User: The target is bacterial large ribosomal subunit protein uL24: MKKIRKGDKVKVIAGNDRGREGDVMRVYPNIERIIVKGVGIITRHQRPTQRQREGGIIEREGTIPLSNVLLICPECDRPTRVGFTVLETGEKLRLCKQCGQSFD

The starting binder is a nanobody, numbered sequentially rather than by an antibody scheme: QVQLVESGGGLVQAGGSLRLSCVVSGSTSRIVLMGWYRQAPGKQRELVAAITLSGTTYYVDSVKGRFTISKDNAKKTVYLQMNSLKPEDTADYFCNLRLYIRGLQDVWGQGTQVTVSS

In silico complex, binder last:
């Protein structure tokens, strides 16, 4: 069961982007890293080719550690650690430890 | 202290309808989930339907399309509309409130009996 998922809003609590917020674009659970919109920007130099004569500097989001973020609860809008509650149907719901509300 | 009081149970013929109500009293904060469970004689208590504070609903397959859970936040009341009732729905129905206070805690009502005759 994943605490942070694509589409969640997160706050960066550690690292170079501390204090920034953004939407999760992708989660890499096996390496415990995440891509967040507008966060962890890296610079790439696109080389000119025969068909694209103008190379340049391209900026895009790099990965950051999952441990560097907290979920922003969609119900109370506060950064929170995530718990779980389980329905007998097998459904797991995420739980905001700040306000108590379940969400998905 | 949180208390749950169910009402609306009774005897009904198959194909009929009942509406259960659960009035929540006392201080309620940090609500994770509200729900209805049922227990037939000699069986384990089972989930029937659940609703989040934001209004998302969940149902077991055996009642899907026949039962509707809803809530009225102003009245602190949770409802279960039961349509197209079958003898298999005969059970004691319990309201449940799940809270997050020093971990997960469940609060239960005393139950209301539903009997569906064939």
């Amino acid at each position: 069961m994943k605490k942070i998922r694509k589409g969640d809003k997160v706050k960066v609590i550690a690292g170079n982007d501390r204090g920034r917020e953004g939407d999760v674009m992708r989660v890499y659970p096996n390496i415990e890293r995440i891509i967040v919109k507008g966060v962890g920007i890296i610079t790439r130099h696109q080389r000119p080719t025969q068909r694209q004569r103008e190379g340049g500097i391209i900026e895009r989001e790099g990965t950051i550690p999952l441990s560097n973020v907290l979920l922003i609860c969609p119900e109370c809008d506060r950064p929170t650690r995530v718990g779980f509650t389980v329905l007998e149907t097998g459904e797991k719901l995420r739980l905001c430890k700040q306000c108590g509300q379940s969400f998905d | 202290q949180v208390q749950l009081v169910e009402s609306g149970g009774g005897l009904v013929q198959a194909g009929g309808s009942l509406r259960l109500s659960c009035v929540v009293s006392g201080s309620t904060s940090r609500i994770v989930l509200m729900g209805w469970y049922r227990q037939a004689p000699g069986k384990q208590r089972e989930l029937v339907a659940a609703i989040t504070l934001s209004g998302t609903t969940y149902y077991v397959d055996s009642v899907k399309g026949r039962f509707t859970i809803s809530k009225d936040n102003a009245k602190k009341t949770v409802y279960l509309q039961m349509n197209s009732l079958k003898p298999e729905d005969t059970a004691d129905y319990f309201c449940n409130l799940r809270l997050y206070i020093r971990g997960l805690q469940d609060v239960w009502g005393q139950g209301t009996q539903v009997t569906v005759s064939s």

Advisor: Every structure and binding outcome here comes from computation rather than experiment.

User: Suppose the binder gets R30D+I31F. Its R30 hydrogen-bonds to the backbone of target K97 and Q98 and rests against C99, while its I31 grazes target G100 and Q101. What happens to binding?

Advisor: It is predicted to weaken greatly. No reliable pose emerges, perhaps because aspartate cannot donate arginine's hydrogen bonds, though I31F may contribute.

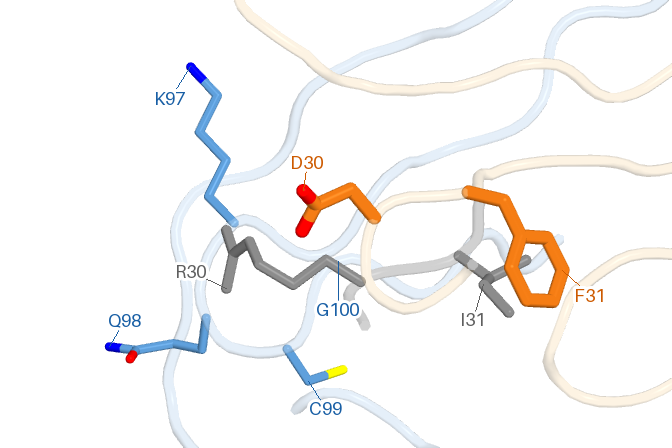
R30D+I31F near target K97, Q98, C99 and G100, with old side chains gray, new ones orange and target residues blue. Throughout, dashed lines are the polar contacts of just the one model drawn; some don't hold up in repeat predictions, and the text doesn't count them.

User: Is I31M+L33M beneficial? Binder I31 only brushes the target, but L33 lies against target L87.

Advisor: No, it is predicted to be detrimental. The pose becomes uncertain. Flexible methionine may fit L87 less snugly, but the two effects cannot be separated.

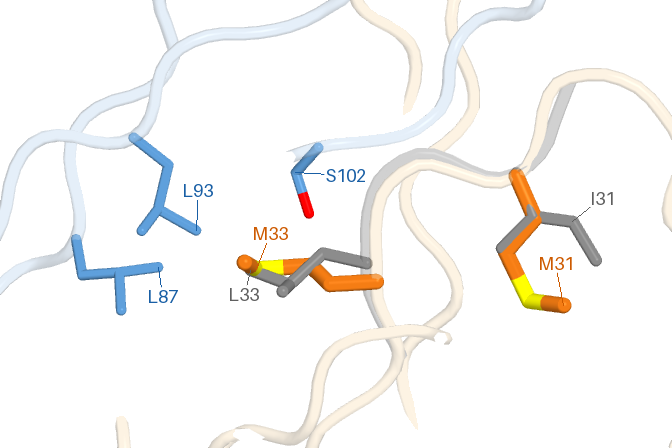
I31M+L33M near target L87, L93 and S102.

User: Does Y100P hold the target more firmly? Binder Y100, in CDR3, lies against target L95, K97 and G100.

Advisor: No, less firmly, by prediction. The binder adopts another pose, where proline touches target S102 and makes a backbone hydrogen bond with it. That probably cannot replace the ring's broad contact.

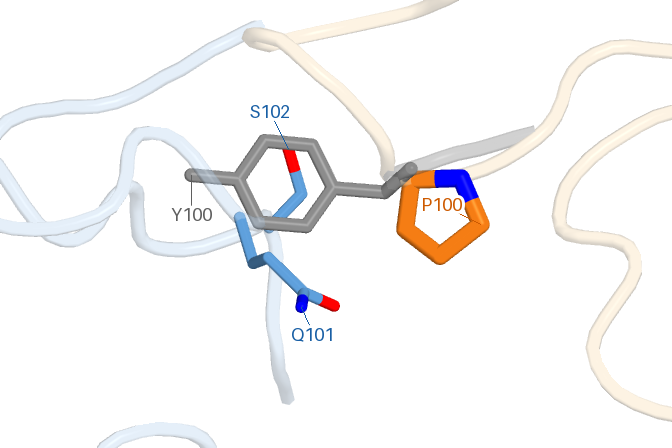
Y100P with target Q101 and S102.

User: Is binding preserved, improved or reduced following A50M? Binder A50, in CDR2, just reaches target L87.

Advisor: Greatly reduced, the prediction says, with no dependable pose. There may be too little room for methionine.

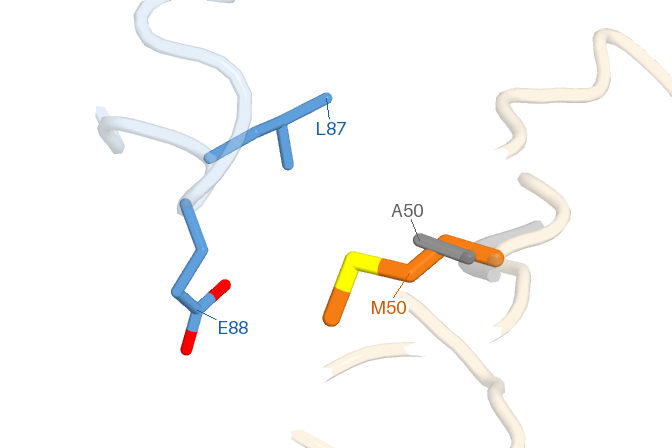
A50M beside target L87 and E88.

User: Suppose R30N alone replaces the CDR1 arginine that meets the target's K97 to C99 loop. What happens?

Advisor: Binding is expected to weaken, and the binder's placement is unclear. Asparagine can donate hydrogen bonds but probably lacks the reach.

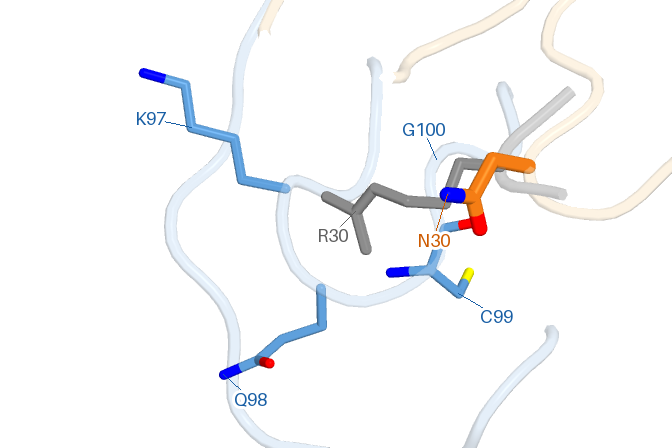
R30N near target K97, Q98 and C99.

User: Can R30G, at that same loop contact, be regarded as beneficial?

Advisor: No, it is computed to be highly detrimental. No convincing pose appears. Glycine removes the side chain that reaches the target's backbone and may also loosen CDR1.

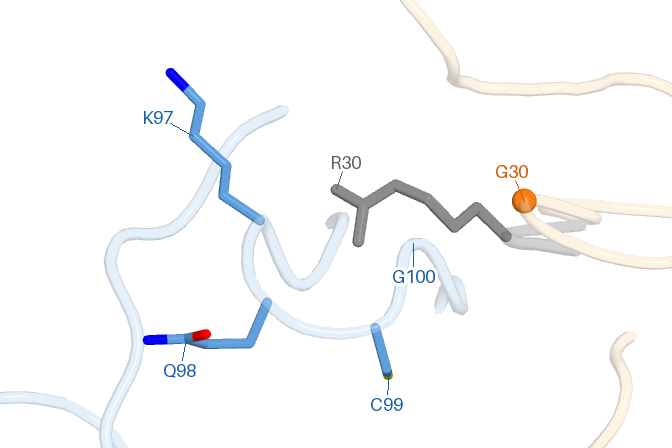
R30G near target K97, Q98 and C99.

User: Does A50G+T52G give a firmer hold? Binder A50 skims target L87, and binder T52 skims target L93 and S102.

Advisor: No, the predicted hold is far weaker, with no settled pose. Those contacts are light, so added flexibility in CDR2 may be the cause.

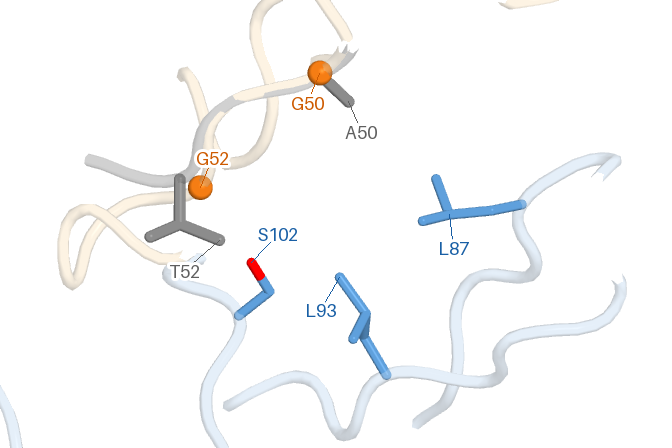
A50G+T52G with target L87, L93 and S102.

User: How does binding fare following T52I+S54A? Besides T52's light contacts, binder S54 grazes target E75.

Advisor: It improves in the prediction, and this design becomes the parent for further mutations. Binder I52 now nestles against target S102, while A54 still only grazes E75. Closer packing by the larger isoleucine is plausible, though neither mutation is tested alone.

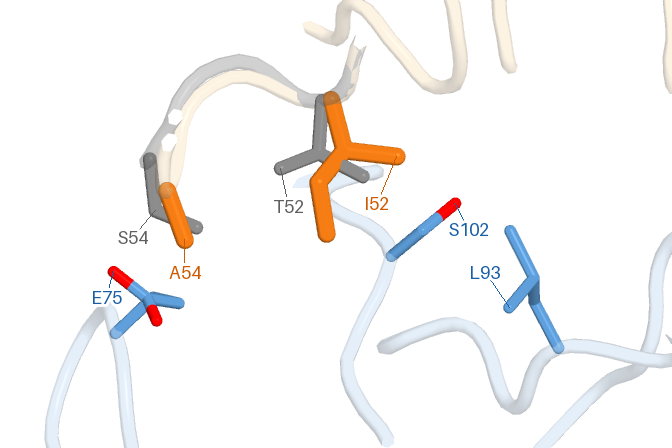
T52I+S54A with target E75, L93 and S102.

User: Suppose this parent gets A50E+Y58I. Its A50 borders target L87, and its Y58, also in CDR2, covers target L87, E91 and L93. What happens?

Advisor: Predicted binding falls sharply, and the pose is unresolved. Glutamate may put a charge against leucine, while isoleucine may cover less of the patch.

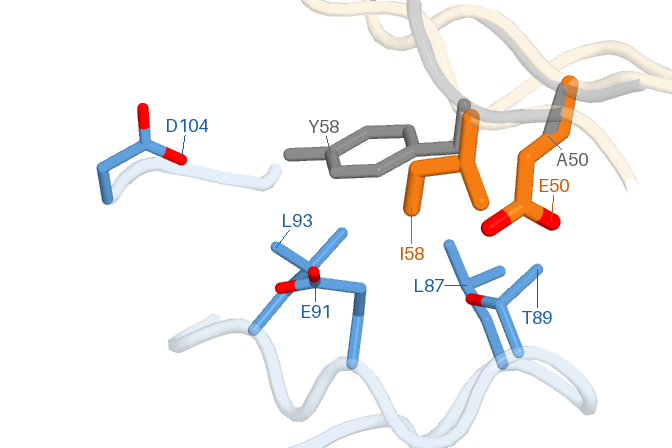
A50E+Y58I near target L87, E91 and L93.

User: Is L104Q beneficial? Binder L104, in CDR3, has only glancing contact with target F84, T85 and L95.

Advisor: Yes, it is predicted to help, and it joins the parent. Q104 hydrogen-bonds to target T85 and the F84 backbone, and presses against T85 and L95. Binder L33 also gains contact with T85, and binder R98 bonds to the target's V86 backbone. An amide likely suits this strand by pairing with polar groups that leucine cannot satisfy.

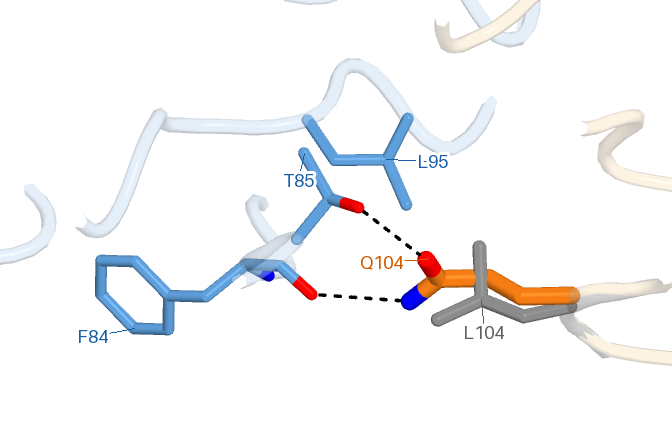
L104Q with target F84, T85 and L95.

User: Does Y58F bind more firmly than the parent? It trims the hydroxyl from the ring covering target L87, E91 and L93.

Advisor: No, far less firmly, as modelled, and without a trustworthy pose. A polar tip may matter, but the parent shows no hydrogen bond from it, so the contacts do not explain the drop.

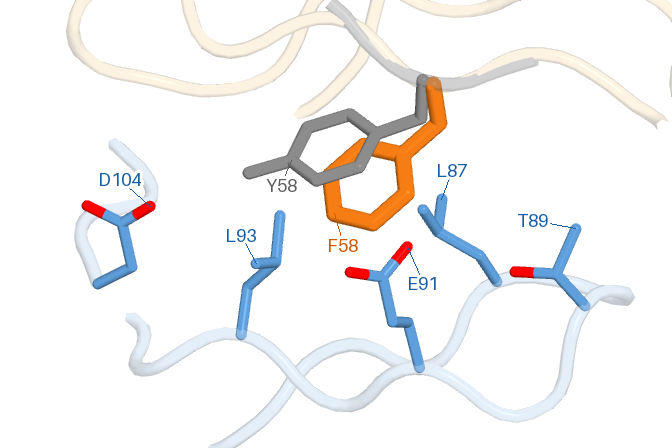
Y58F near target L87, E91 and L93.

User: Is binding preserved, improved or reduced following V32Y+Y100Q? Binder V32, in CDR1, touches target T85 and L95 and bonds through its backbone to S102. Binder Y100 spans target L95, K97 and G100.

Advisor: Predicted binding is greatly reduced, with no clear pose. Tyrosine may crowd valine's space, and glutamine gives up the aromatic surface; either could be responsible.

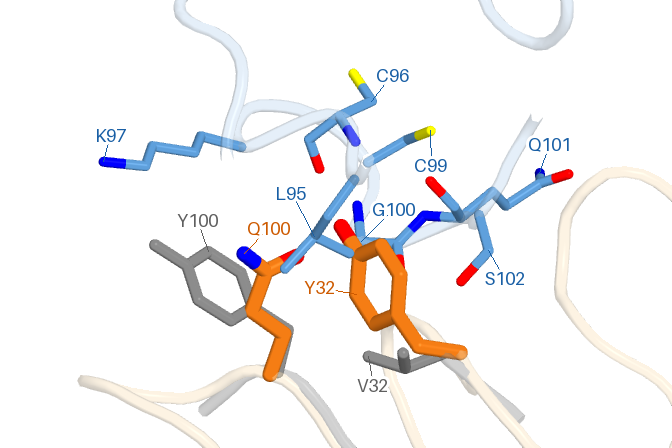
V32Y+Y100Q near target L95, K97, G100 and S102.

User: Suppose L33R replaces the CDR1 leucine resting on target T85 and L87. What happens?

Advisor: Binding is expected to weaken severely. The binder finds no definite position, plausibly because a long, charged side chain suits this largely nonpolar contact poorly.

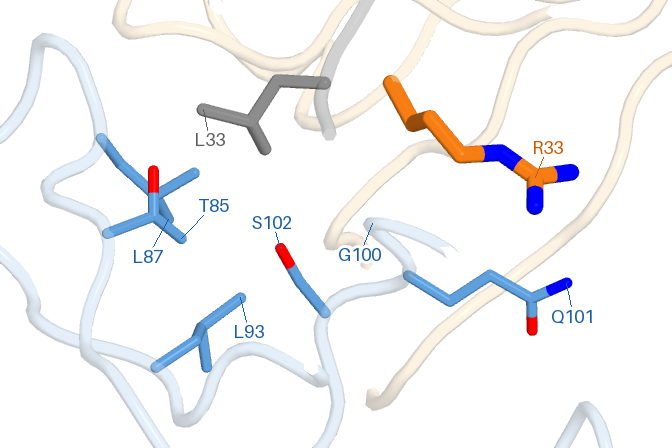
L33R near target T85, L87 and L93.

User: Is R98N+Y100G beneficial? Binder R98 hydrogen-bonds to target T85 and the V86 backbone, while binder Y100 covers target L95, K97 and G100.

Advisor: No, it is predicted to be very harmful. No credible pose remains, probably because CDR3 gives up both hydrogen-bonding reach and a packing surface.

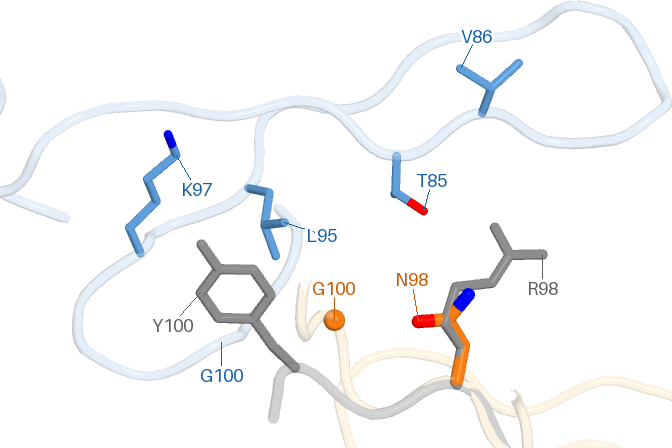
R98N+Y100G with target T85, V86, L95, K97 and G100.

User: Does Y58R, replacing the ring over target L87, E91 and L93, tighten the hold?

Advisor: No, the predicted hold is about as firm, so the parent keeps Y58. Arginine retains packing against L87 and E91 and forms salt bridges with target E91 and D104, while binder T56 gains a hydrogen bond to D104. These gains may just offset the lost L93 contact.

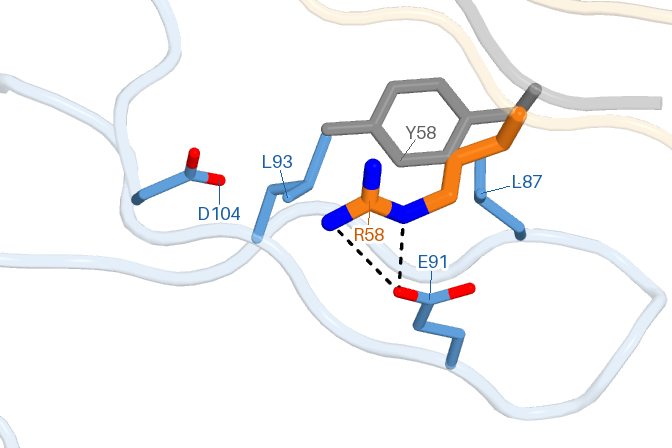
Y58R with target L87, E91, L93 and D104.

User: Is binding preserved following L33T, which shortens the side chain against target T85 and L87?

Advisor: It is heavily reduced in the prediction, and the pose is doubtful. Threonine is probably too short and polar to fill leucine's place.

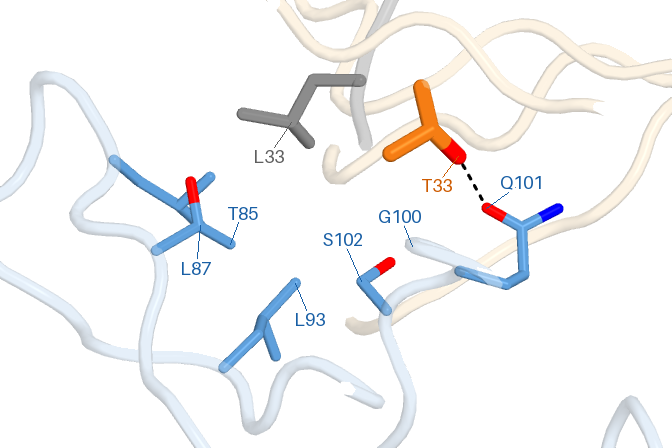
L33T near target T85, L87 and L93.

User: Suppose V32D+Y100H changes two binder residues that both lean on target L95. What happens?

Advisor: Computed binding drops steeply, with no reliable pose. Burying aspartate against leucine is probably costly, and histidine offers a smaller, more polar ring, but their shares are unknown.

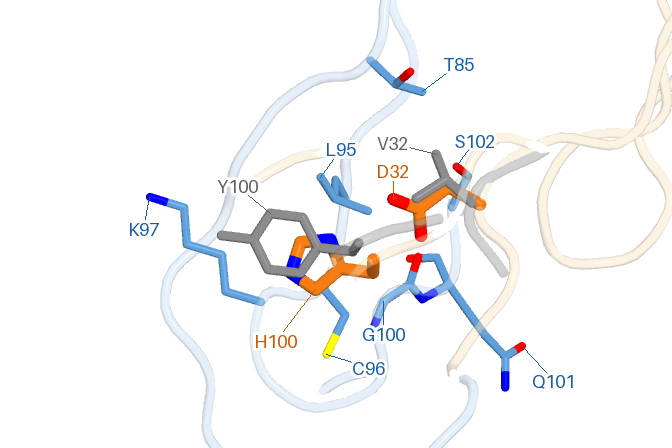
V32D+Y100H near target T85, L95, K97 and S102.

User: Is L53M+T56K beneficial? In CDR2, binder L53 sits against target Q101, and binder T56 brushes target D104.

Advisor: Yes, predicted binding improves, and both mutations enter the parent. M53 still sits against Q101, while K56 makes no lasting contact. Lysine's attraction to the acidic D104 is conceivable, but the contacts leave the gain unexplained.

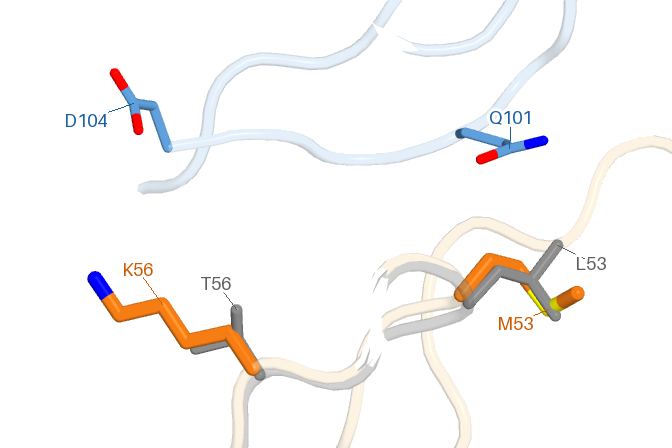
L53M+T56K with target Q101 and D104.

User: Does R98V bind more firmly than this parent? It replaces the arginine bonded to target T85 and V86.

Advisor: No, less firmly, by prediction. Valine makes no persistent contact, and binder L33 loses its packing against T85. Binder K56 now touches target D104 and binder Y58 hydrogen-bonds to it, apparently too little to replace arginine's bonds.

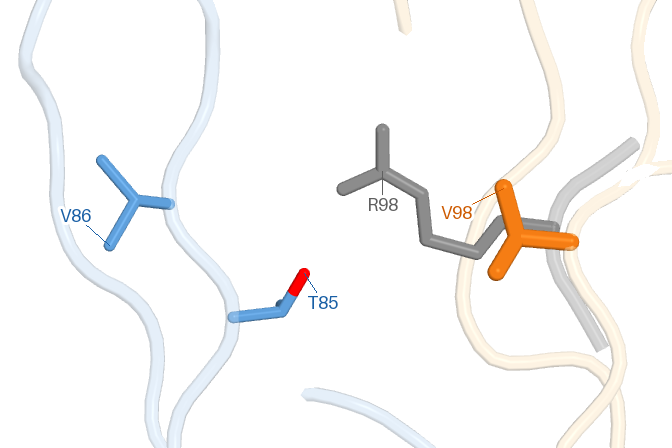
R98V with target T85 and V86.

User: Which design comes out best overall?

Advisor: The one carrying T52I+L53M+S54A+T56K+L104Q, which has a confidently modelled interface and is predicted to bind far better than the start: QVQLVESGGGLVQAGGSLRLSCVVSGSTSRIVLMGWYRQAPGKQRELVAAIIMAGKTYYVDSVKGRFTISKDNAKKTVYLQMNSLKPEDTADYFCNLRLYIRGQQDVWGQGTQVTVSS

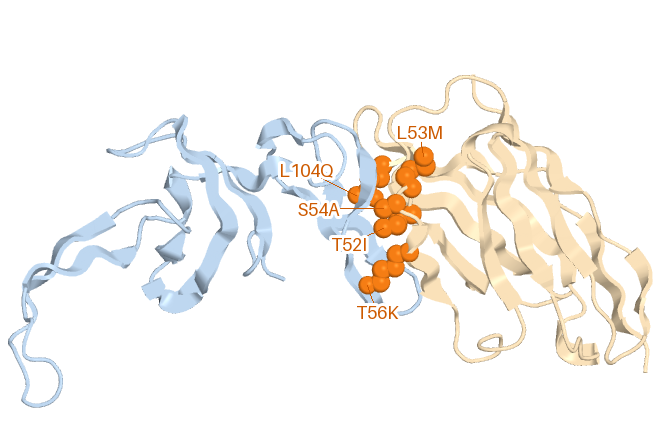
The final complex, with the target pale blue, the binder pale orange and side chains that differ from the start as orange spheres.

User: What does this target want from a binder?

Advisor: The predictions favor nonpolar packing against the target's strands, together with long hydrogen-bond donors that reach its backbone. Binder R30 serves the target's K97 to C99 loop, while binder R98 and Q104 serve its F84 to V86 strand. Binder V32 and L33 supply compact hydrophobic contact across target T85, L87 and L95, and binder Y100 adds an aromatic face.

In CDR2, position 58 seems to need a large side chain with a polar end, either tyrosine or arginine. Alanine is favored at 50. I52 and M53 meet target S102 and Q101, though each is supported only as part of a pair of mutations.

The predictions argue against shortening binder R30 or R98, adding bulk at 50, putting polar or charged residues at 33, or placing phenylalanine at 58 or proline at 100. Replacing V32 also looks risky, although that evidence comes only from double mutations.